The target is a phage gp6-like head-tail connector protein.

Target sequence: MVVTLNEMKNYLRVDYDEDDALIESIIGASERLCMDVVRMDSLEEFSAVENAKISVLYAAAYLYEHREEADHRALTLTLRALLFGARKEAF

Starting antibody Fv: VH: QVQLVQSGAEVKKPGASVKVSCKASGYTFTDVLINWVRQATGQGLEWMGWMDPDDGGAGYAQKFQGRVTMTRNTSISTAYMELSSLRSEDTAVYYCARPSDDEQLYYIDRMGVWGQGTTVTVSS VL: QSVLTQPPSVSAAPGQKVTISCSGSSSINRDNYFYWYQQLPGTAPKLLIYSDNNRPSGIPDRFSGSKSGTSATLGITGLQTGDEADYYCGTLDIRPRVSVVFGGGTKLTVL

Co-folded model of the target and the binder:
């Protein structure tokens, strides 16, 4: 994982455990979204990307705080900006 | 060589709009994000937003949300920043900037190539 | 509400060393990367240090960067009169939304 449950809870300032399963699910969804943005299939490869951790923190916090009203288009555009340099291109 | 060349100085009255252009050369314009940064006289740097020339998607700093629009014309490799409802505190030099080519990593906050700047003066 | 705090000025004689500090507020994530820009009088900023401690091609090794927690430091050794400029630190702020933030700048005077 790029971000651990404990790291994410500290970032969100959540000090209770009732949302642990939800937060873990959101971390996983956020990692998959970021990997799709950069067109990577391997979490190991993605974890080496410079902004990988802050991108997952951003996405997970956004989804946790706006879960039912999340604007997924706006989120994806923001992730493209954060991860732009890591997008796989034909060479 | 990678280059960003901006439009010339502008003098505007309060309440008007300004549109600054930034013509790119030496690279594939749609491959690299463009940032806009301003600097009032004797003051620090202030980031305004970014724009992806591939599809025109943009993100704006909160301070400018609702007053700024960042666009492009891909056929002439040119980015634009338009700021509306100008006030005297908008008097500044406006820069476009892109990530550098070093190590072929184009992160938004690695602004290695800058335009020469466009002075916008708002005076009544 | 300054996210990044820099001293307004520093000075030293040619040949000496200076450091310029950049203190991040407690809201800065400790995994953020820091960047440094040099702005010579009348010119656009120039990228000096990226990702805490890396130099772009063409930047001499007398410029160095480091990070400790949420604070960054630019080091300049062998000062030259041509180093007289404004120096800005920068980082990403990702909450509540993604933005590039700059410190207020430090004016370096070479006496």
């Amino acid at each position: 994982m790029v971000v651990t449950l404990n790291e994410m809870k500290n970032y969100l300032r959540v000090d209770y455990d009732e949302d642990d399963a939800l937060i873990e699910s959101i971390i996983g969804a956020s990692e998959r979204l970021c990997m799709d943005v950069v067109r990577m299939d391997s979490l190991e490869e993605f974890s080496a990307v410079e902004n990988a951790k802050i991108s997952v923190l951003y996405a997970a916090a956004y989804l946790y705080e706006h879960r039912e009203e999340a604007d997924h288009r706006a989120l994806t555009l923001t992730l493209r900006a954060l991860l732009f340099g890591a997008r796989k291109e034909a060479f | 060589q990678v280059q960003l060349v901006q439009s010339g100085a502008e003098v505007k009255k309060p309440g008007a709009s300004v549109k600054v252009s930034c013509k790119a050369s030496g690279y594939t314009f749609t491959d690299v994000l463009i940032n806009w940064v301003r600097q009032a006289t004797g003051q620090g740097l202030e980031w305004m937003g970014w724009m992806d020339p591939d599809d025109g998607g943009a993100g704006y700093a909160q301070k400018f949300q609702g007053r700024v629009t960042m666009t492009r014309n891909t056929s002439i490799s040119t980015a634009y920043m338009e700021l509306s409802s100008l006030r005297s505190e908008d008097t500044a030099v406006y820069y476009c900037a892109r990530p550098s080519d070093d190590e072929q990593l184009y992160y938004i906050d690695r602004m290695g190539v800058w335009g020469q700047g466009t002075t916008v003066t708002v005076s009544s | 509400q300054s996210v990044l705090t820099q001293p307004p000025s520093v000075s030293a004689a040619p040949g000496q060393k200076v450091t310029i500090s950049c203190s991040g507020s407690s809201s800065i994530n400790r995994d953020n990367y820091f960047y440094w820009y040099q702005q010579l009088p009348g010119t656009a900023p120039k990228l000096l240090i990226y990702s805490d401690n890396n130099r772009p091609s063409g930047i001499p090794d007398r410029f160095s960067g480091s990070k400790s927690g949420t604070s960054a430091t630019l080091g300049i050794t062998g000062l030259q009169t041509g180093d007289e400029a404004d120096y800005y630190c920068g980082t990403l702020d990702i909450r509540p939304r993604v933005s590039v933030v700059f410190g207020g700048g430090t004016k370096l005077t070479v006496l």

Every structure and binding outcome here comes from prediction, and none has been measured.

## Step 1: H:D109N

With H:D109N in CDR-H3, the design scores above the starting antibody and becomes the current lead. (H: and L: mark the heavy and light chains, each numbered sequentially; target residues have no prefix.) The aspartate has no stable contact, while the asparagine brushes E50 and N51, and H:Y107 gains contact with V49. Removing a negative charge near the acidic E50 may be what helps.

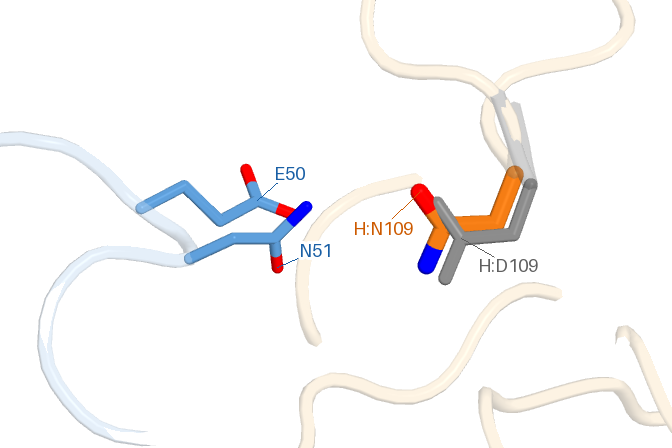
H:D109N beside E50 and N51, with the old side chain in gray, the new one in orange and target residues in blue. In every panel, a dashed line is a polar contact in that particular model; the text goes by what most predictions agree on, which may be fewer bonds.

## Step 2: H:D31Y

H:D31Y, in CDR-H1, scores about level with the current lead and is not kept. The aspartate grazes F84, and the tyrosine only skims F84 and E89. In this pose, the ring seems to find no surface to settle against.

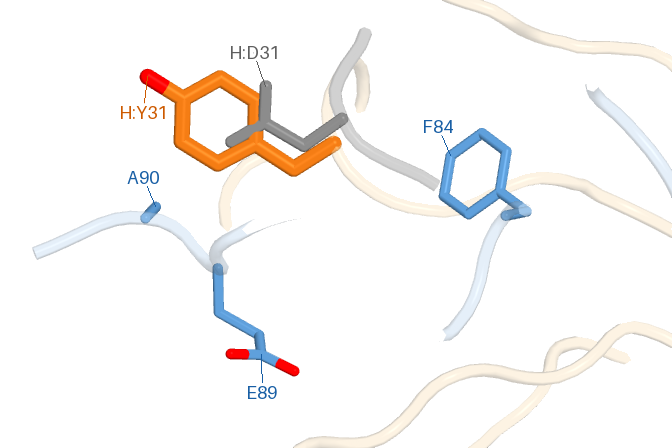
H:D31Y with target residues F84, E89 and A90.

## Step 3: H:N109V

Back in CDR-H3, H:N109V leaves predicted binding about the same, so asparagine stays. Valine gives up the light contacts with E50 and N51, while L:L92 picks up L82. Since both neutral residues do similarly well, the earlier gain probably comes from losing the charge.

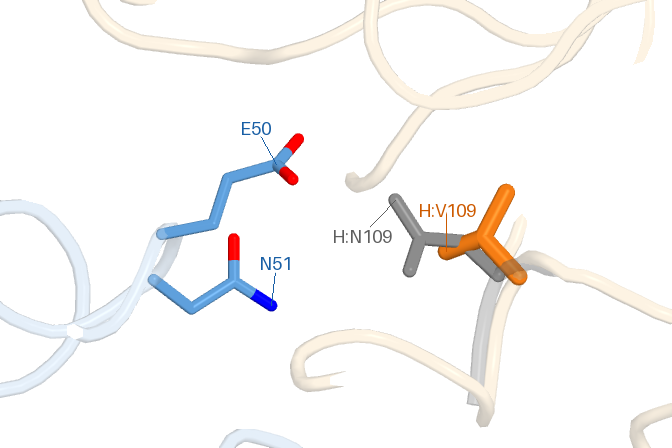
H:N109V near the target's E50 and N51.

## Step 4: H:Y107G

The CDR-H3 mutation H:Y107G gives a better predicted binder, which takes over as the current lead. The tyrosine lies against V49, E50 and G85 and hydrogen-bonds to the E50 backbone, whereas glycine only brushes N51, A81, L82 and F84.

The gains appear elsewhere: H:V32 and H:P99 now meet F84, and H:Y106 rests against G85. Removing the ring plausibly lets the surrounding loops fit more closely, so even a well-connected side chain can be in the way.

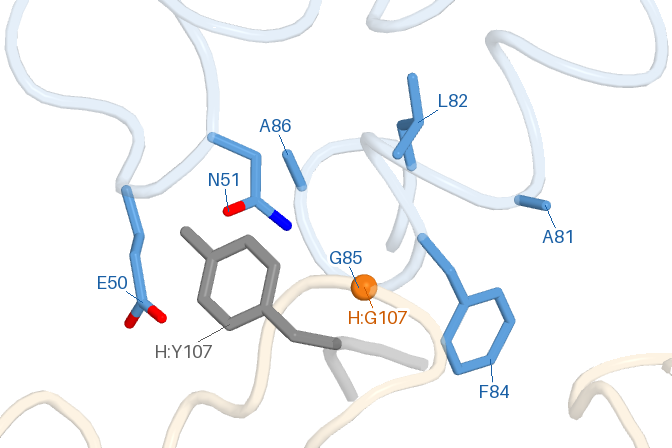
H:Y107G among target residues including E50, N51, A81, F84 and G85.

## Step 5: L:D31W

L:D31W in CDR-L1 scores neither above nor below the current lead, which stands. The aspartate forms a salt bridge with K53. Tryptophan instead spreads across E7, K53 and L57, and H:P99 loses F84. The broader contact appears only to make up for what is lost.

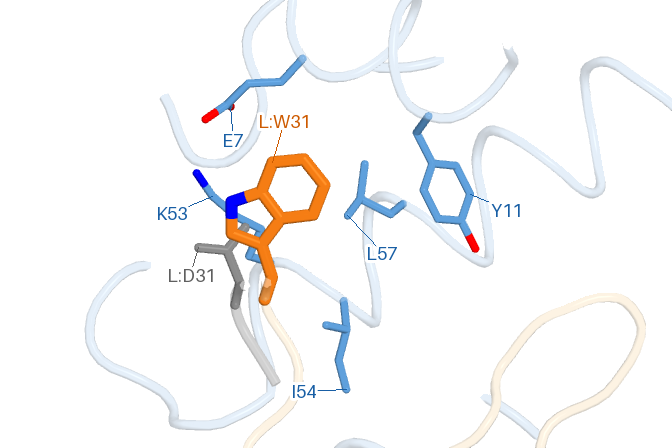
L:D31W with the target's E7, Y11, K53, I54 and L57.

## Step 6: H:I108Y and L:R95D

Pairing H:I108Y in CDR-H3 with L:R95D in CDR-L3 is expected to make a far weaker binder, and both are dropped. Beforehand, H:I108 sits against A81 and shares a backbone hydrogen bond with it. L:R95 lies along Y11, hydrogen-bonds to its backbone and forms a salt bridge with E65.

The mutant cannot be placed reliably on the target, so its contacts are unknown. Tyrosine could crowd A81 and aspartate could repel E65, but this step cannot separate the two.

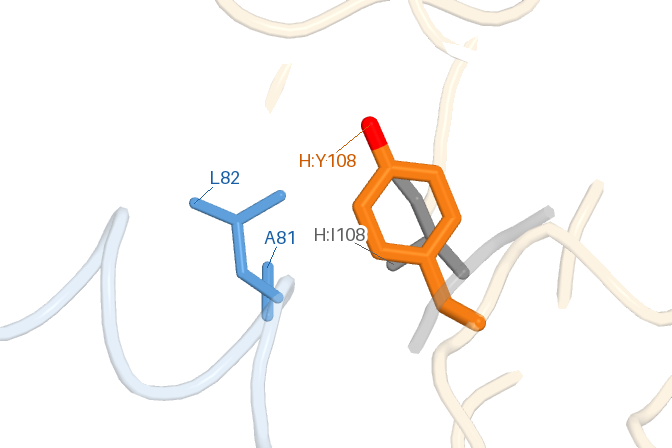
H:I108Y beside target residues A81 and L82.

## Step 7: H:G107F

H:G107F puts a ring back into CDR-H3 and scores below the current lead, so glycine remains. In place of glycine's faint contacts, phenylalanine leans on V49 and E50, much as tyrosine does, and H:P99 loses F84. This supports the idea that bulk here hinders the neighboring residues.

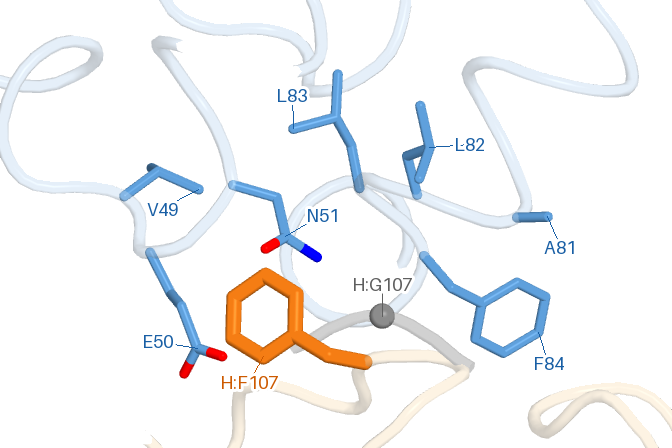
H:G107F with target residues including V49, E50, N51 and F84.

## Step 8: L:R97M

Predicted binding is essentially unchanged by L:R97M in CDR-L3, and the mutation is left behind. Arginine only grazes Y58, and methionine makes no lasting contact. The positive charge at this position seems to contribute little.

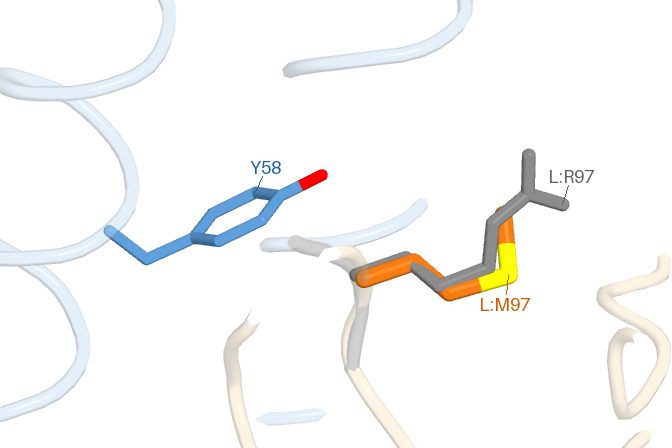
L:R97M and the target's Y58.

## Step 9: L:N29I

L:N29I, in CDR-L1, yields a poorer predicted binder and is discarded. Asparagine lightly touches Y11 and L57, while isoleucine holds no steady contact. Nearby, L:D31 loses both its packing and its salt bridge with K53. The cost may therefore be indirect, with the branched, nonpolar side chain shifting how the loop sits.

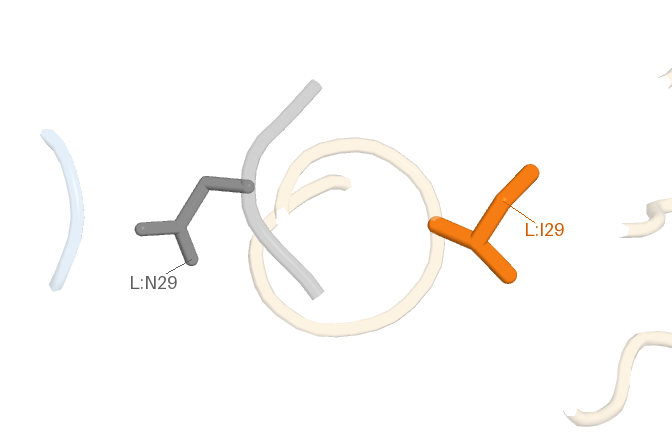
L:N29I with the old binder overlaid on the new pose and no target residue near enough to draw.

## Step 10: L:R95G

A design carrying L:R95G in CDR-L3 is expected to be a weaker binder, so arginine stays. Glycine just reaches Y58, giving up the E65 salt bridge and both the packing and the hydrogen bond at Y11. L:I94 also loses Y11, H:Y106 no longer rests on G85, and H:D31 comes close to the similarly charged E89.

This single mutation shows that the arginine matters to the prediction, probably because it offers a long stem for Y11 and a positive tip for E65.

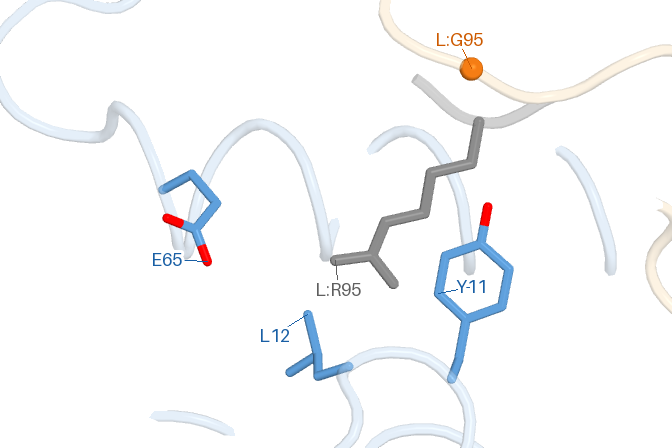
L:R95G with target residues Y11, L12 and E65.

## Step 11: L:L92F

L:L92F, also in CDR-L3, scores far below the current lead and is rejected. Leucine nestles against I54 on a target helix. With phenylalanine, no dependable arrangement of the complex emerges, so there are no new contacts to explain the drop. The rigid ring may simply be too large for the space.

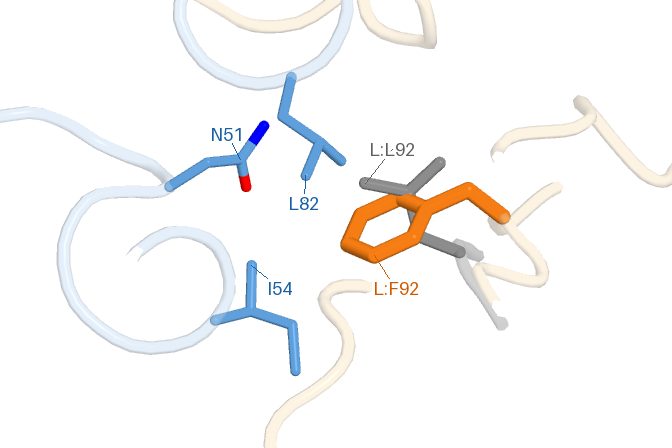
L:L92F near the target's N51, I54 and L82.

## Step 12: H:D31Y and H:L105Y

Together, H:D31Y in CDR-H1 and H:L105Y in CDR-H3 make a far better predicted binder, and both enter the current lead. The old residues only skim the target, H:D31 at F84 and H:L105 at G85. Now H:Y31 lies along R87, K88 and E89, with a backbone hydrogen bond to R87. H:Y105 covers V38, M40, V49 and F84, a hydrophobic patch suited to an aromatic ring, and its backbone bonds to that of A86.

Contacts along this target loop reorganize. H:T30 gains a backbone hydrogen bond to R87 and H:L33 gains one to G85, while H:V32, H:L33 and H:P99 let go of F84. H:D31Y alone makes no clear difference in step 2, but that is an earlier lead and H:L105Y is untested alone, so the credit goes to the pair.

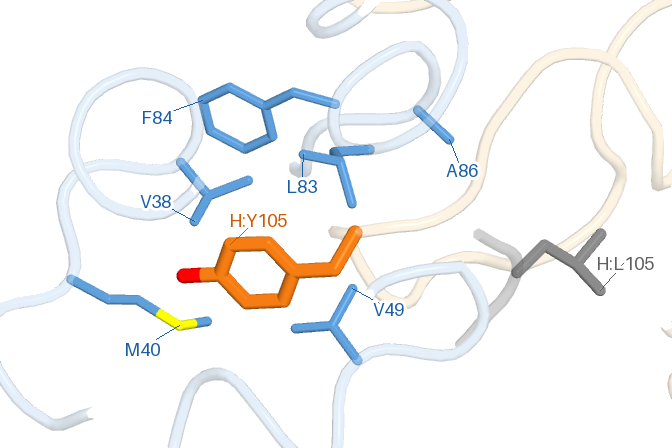
H:L105Y with V38, M40, V49, L83, F84 and A86, the old binder overlaid on the new pose.

## Step 13: L:N29E

In CDR-L1, L:N29E scores on a par with the current lead and is not adopted. Asparagine brushes Y11, I54 and L57, and glutamate sits more firmly against Y11 and L57 with no evident benefit. Given the isoleucine result, this position may prefer a polar side chain.

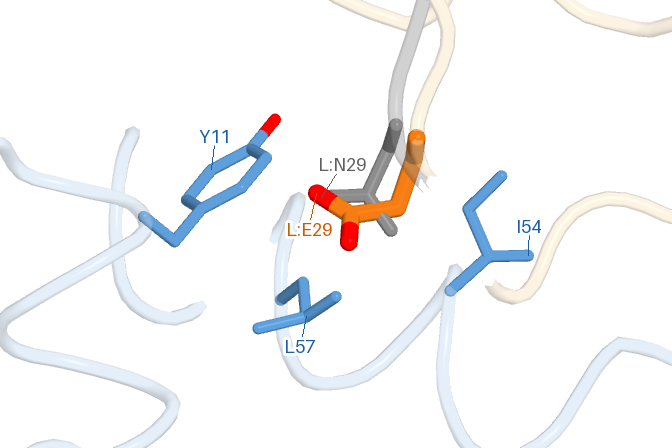
L:N29E beside target residues Y11, I54 and L57.

## Step 14: H:D52G and L:R95S

Combining H:D52G in CDR-H2 with L:R95S in CDR-L3 produces a much poorer predicted binder, and neither is kept. H:D52 forms salt bridges with R80 and R87, and L:R95 holds Y11 and E65, but neither replacement keeps a stable contact. H:T30 also loses R87, H:P99 loses A86 and H:Q104 loses K88. Step 10 suggests that removing the arginine explains part of the drop, though each mutation's share is unknown.

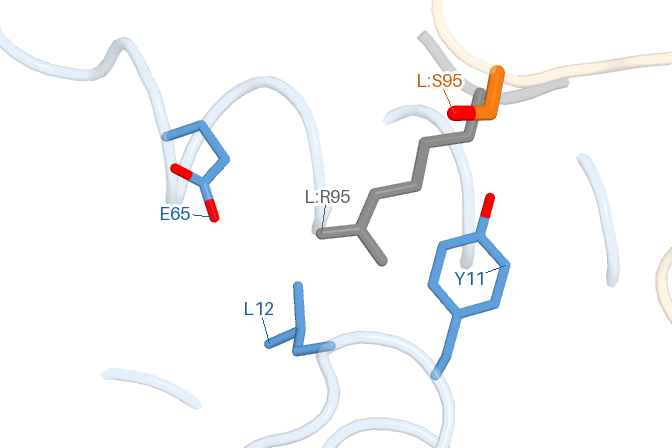
L:R95S with the target's Y11, L12 and E65.

## Step 15: H:G107L

With H:G107L in CDR-H3, the design is expected to be a much weaker binder, so glycine is retained. Leucine trades glancing contacts at N51, A81, L82 and G85 for packing against E50. Meanwhile H:T30 loses its bond to R87, and H:Y31 slips off R87 and K88. As with tyrosine and phenylalanine, a large side chain here seems to reach E50 at the expense of contacts elsewhere.

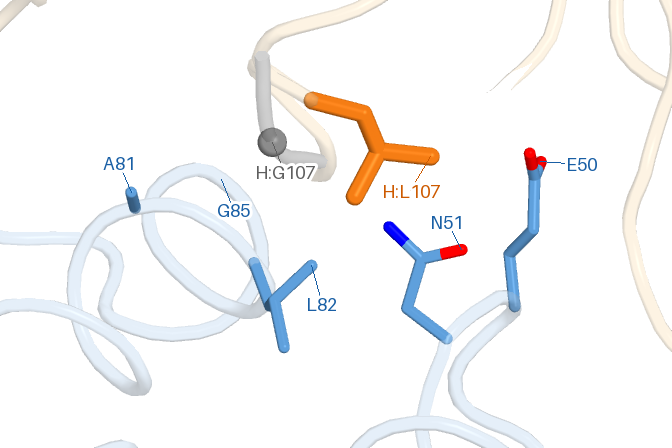
H:G107L among target residues E50, N51, A81, L82 and G85.

## Step 16: L:I94L

The CDR-L3 mutation L:I94L gives a comparable predicted binder, leaving the current lead in place. Isoleucine contacts Y11, I54 and Y58, while leucine keeps only Y11. The contacts do not explain why so little changes.

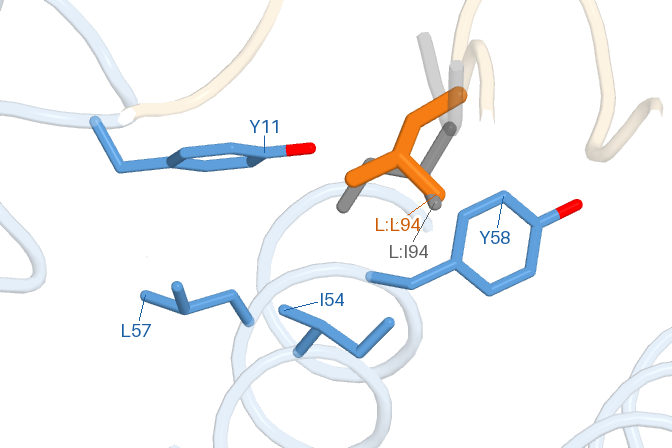
L:I94L with the target's Y11, I54, L57 and Y58.

## The resulting design

The best design overall comes from step 12. It carries H:D31Y, H:L105Y, H:Y107G and H:D109N, and is expected to be a far stronger binder than the starting antibody.

Final sequence: VH: QVQLVQSGAEVKKPGASVKVSCKASGYTFTYVLINWVRQATGQGLEWMGWMDPDDGGAGYAQKFQGRVTMTRNTSISTAYMELSSLRSEDTAVYYCARPSDDEQYYGINRMGVWGQGTTVTVSS VL: QSVLTQPPSVSAAPGQKVTISCSGSSSINRDNYFYWYQQLPGTAPKLLIYSDNNRPSGIPDRFSGSKSGTSATLGITGLQTGDEADYYCGTLDIRPRVSVVFGGGTKLTVL

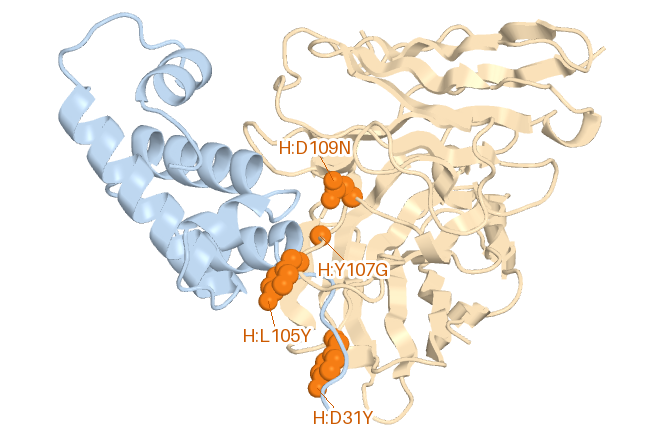
The final complex, with the target in pale blue, the binder in pale orange and side chains changed from the start as orange spheres.

## What this target wants

The predictions favor a heavy chain that follows the target's F84 to E89 loop closely, with backbone hydrogen bonds from H:Y31, H:L33, H:Y105 and H:Y106. They reward tyrosines at H:31 and H:105 together, one along R87 to E89 and the other on the patch of V38, M40, V49 and F84. They also prefer glycine at H:107 and a neutral residue at H:109, where the final asparagine hydrogen-bonds to N51.

Around that loop, the favored design matches charges: L:R95 with E65, H:D52 with R80 and R87, and H:D55 with R80. The evidence is most direct for L:R95, while the bridge from L:D31 to K53 can be traded for aromatic packing. Nonpolar side chains at H:W50, H:I108, L:I94 and L:V98 cover the target's helices, and L:Y35 and L:S51 hydrogen-bond to E50, though most of these are never varied.

The predictions disfavor bulk at H:107, phenylalanine at L:92, isoleucine at L:29 and loss of the arginine at L:95. Added contact at one position is best judged by what happens to the rest of the interface.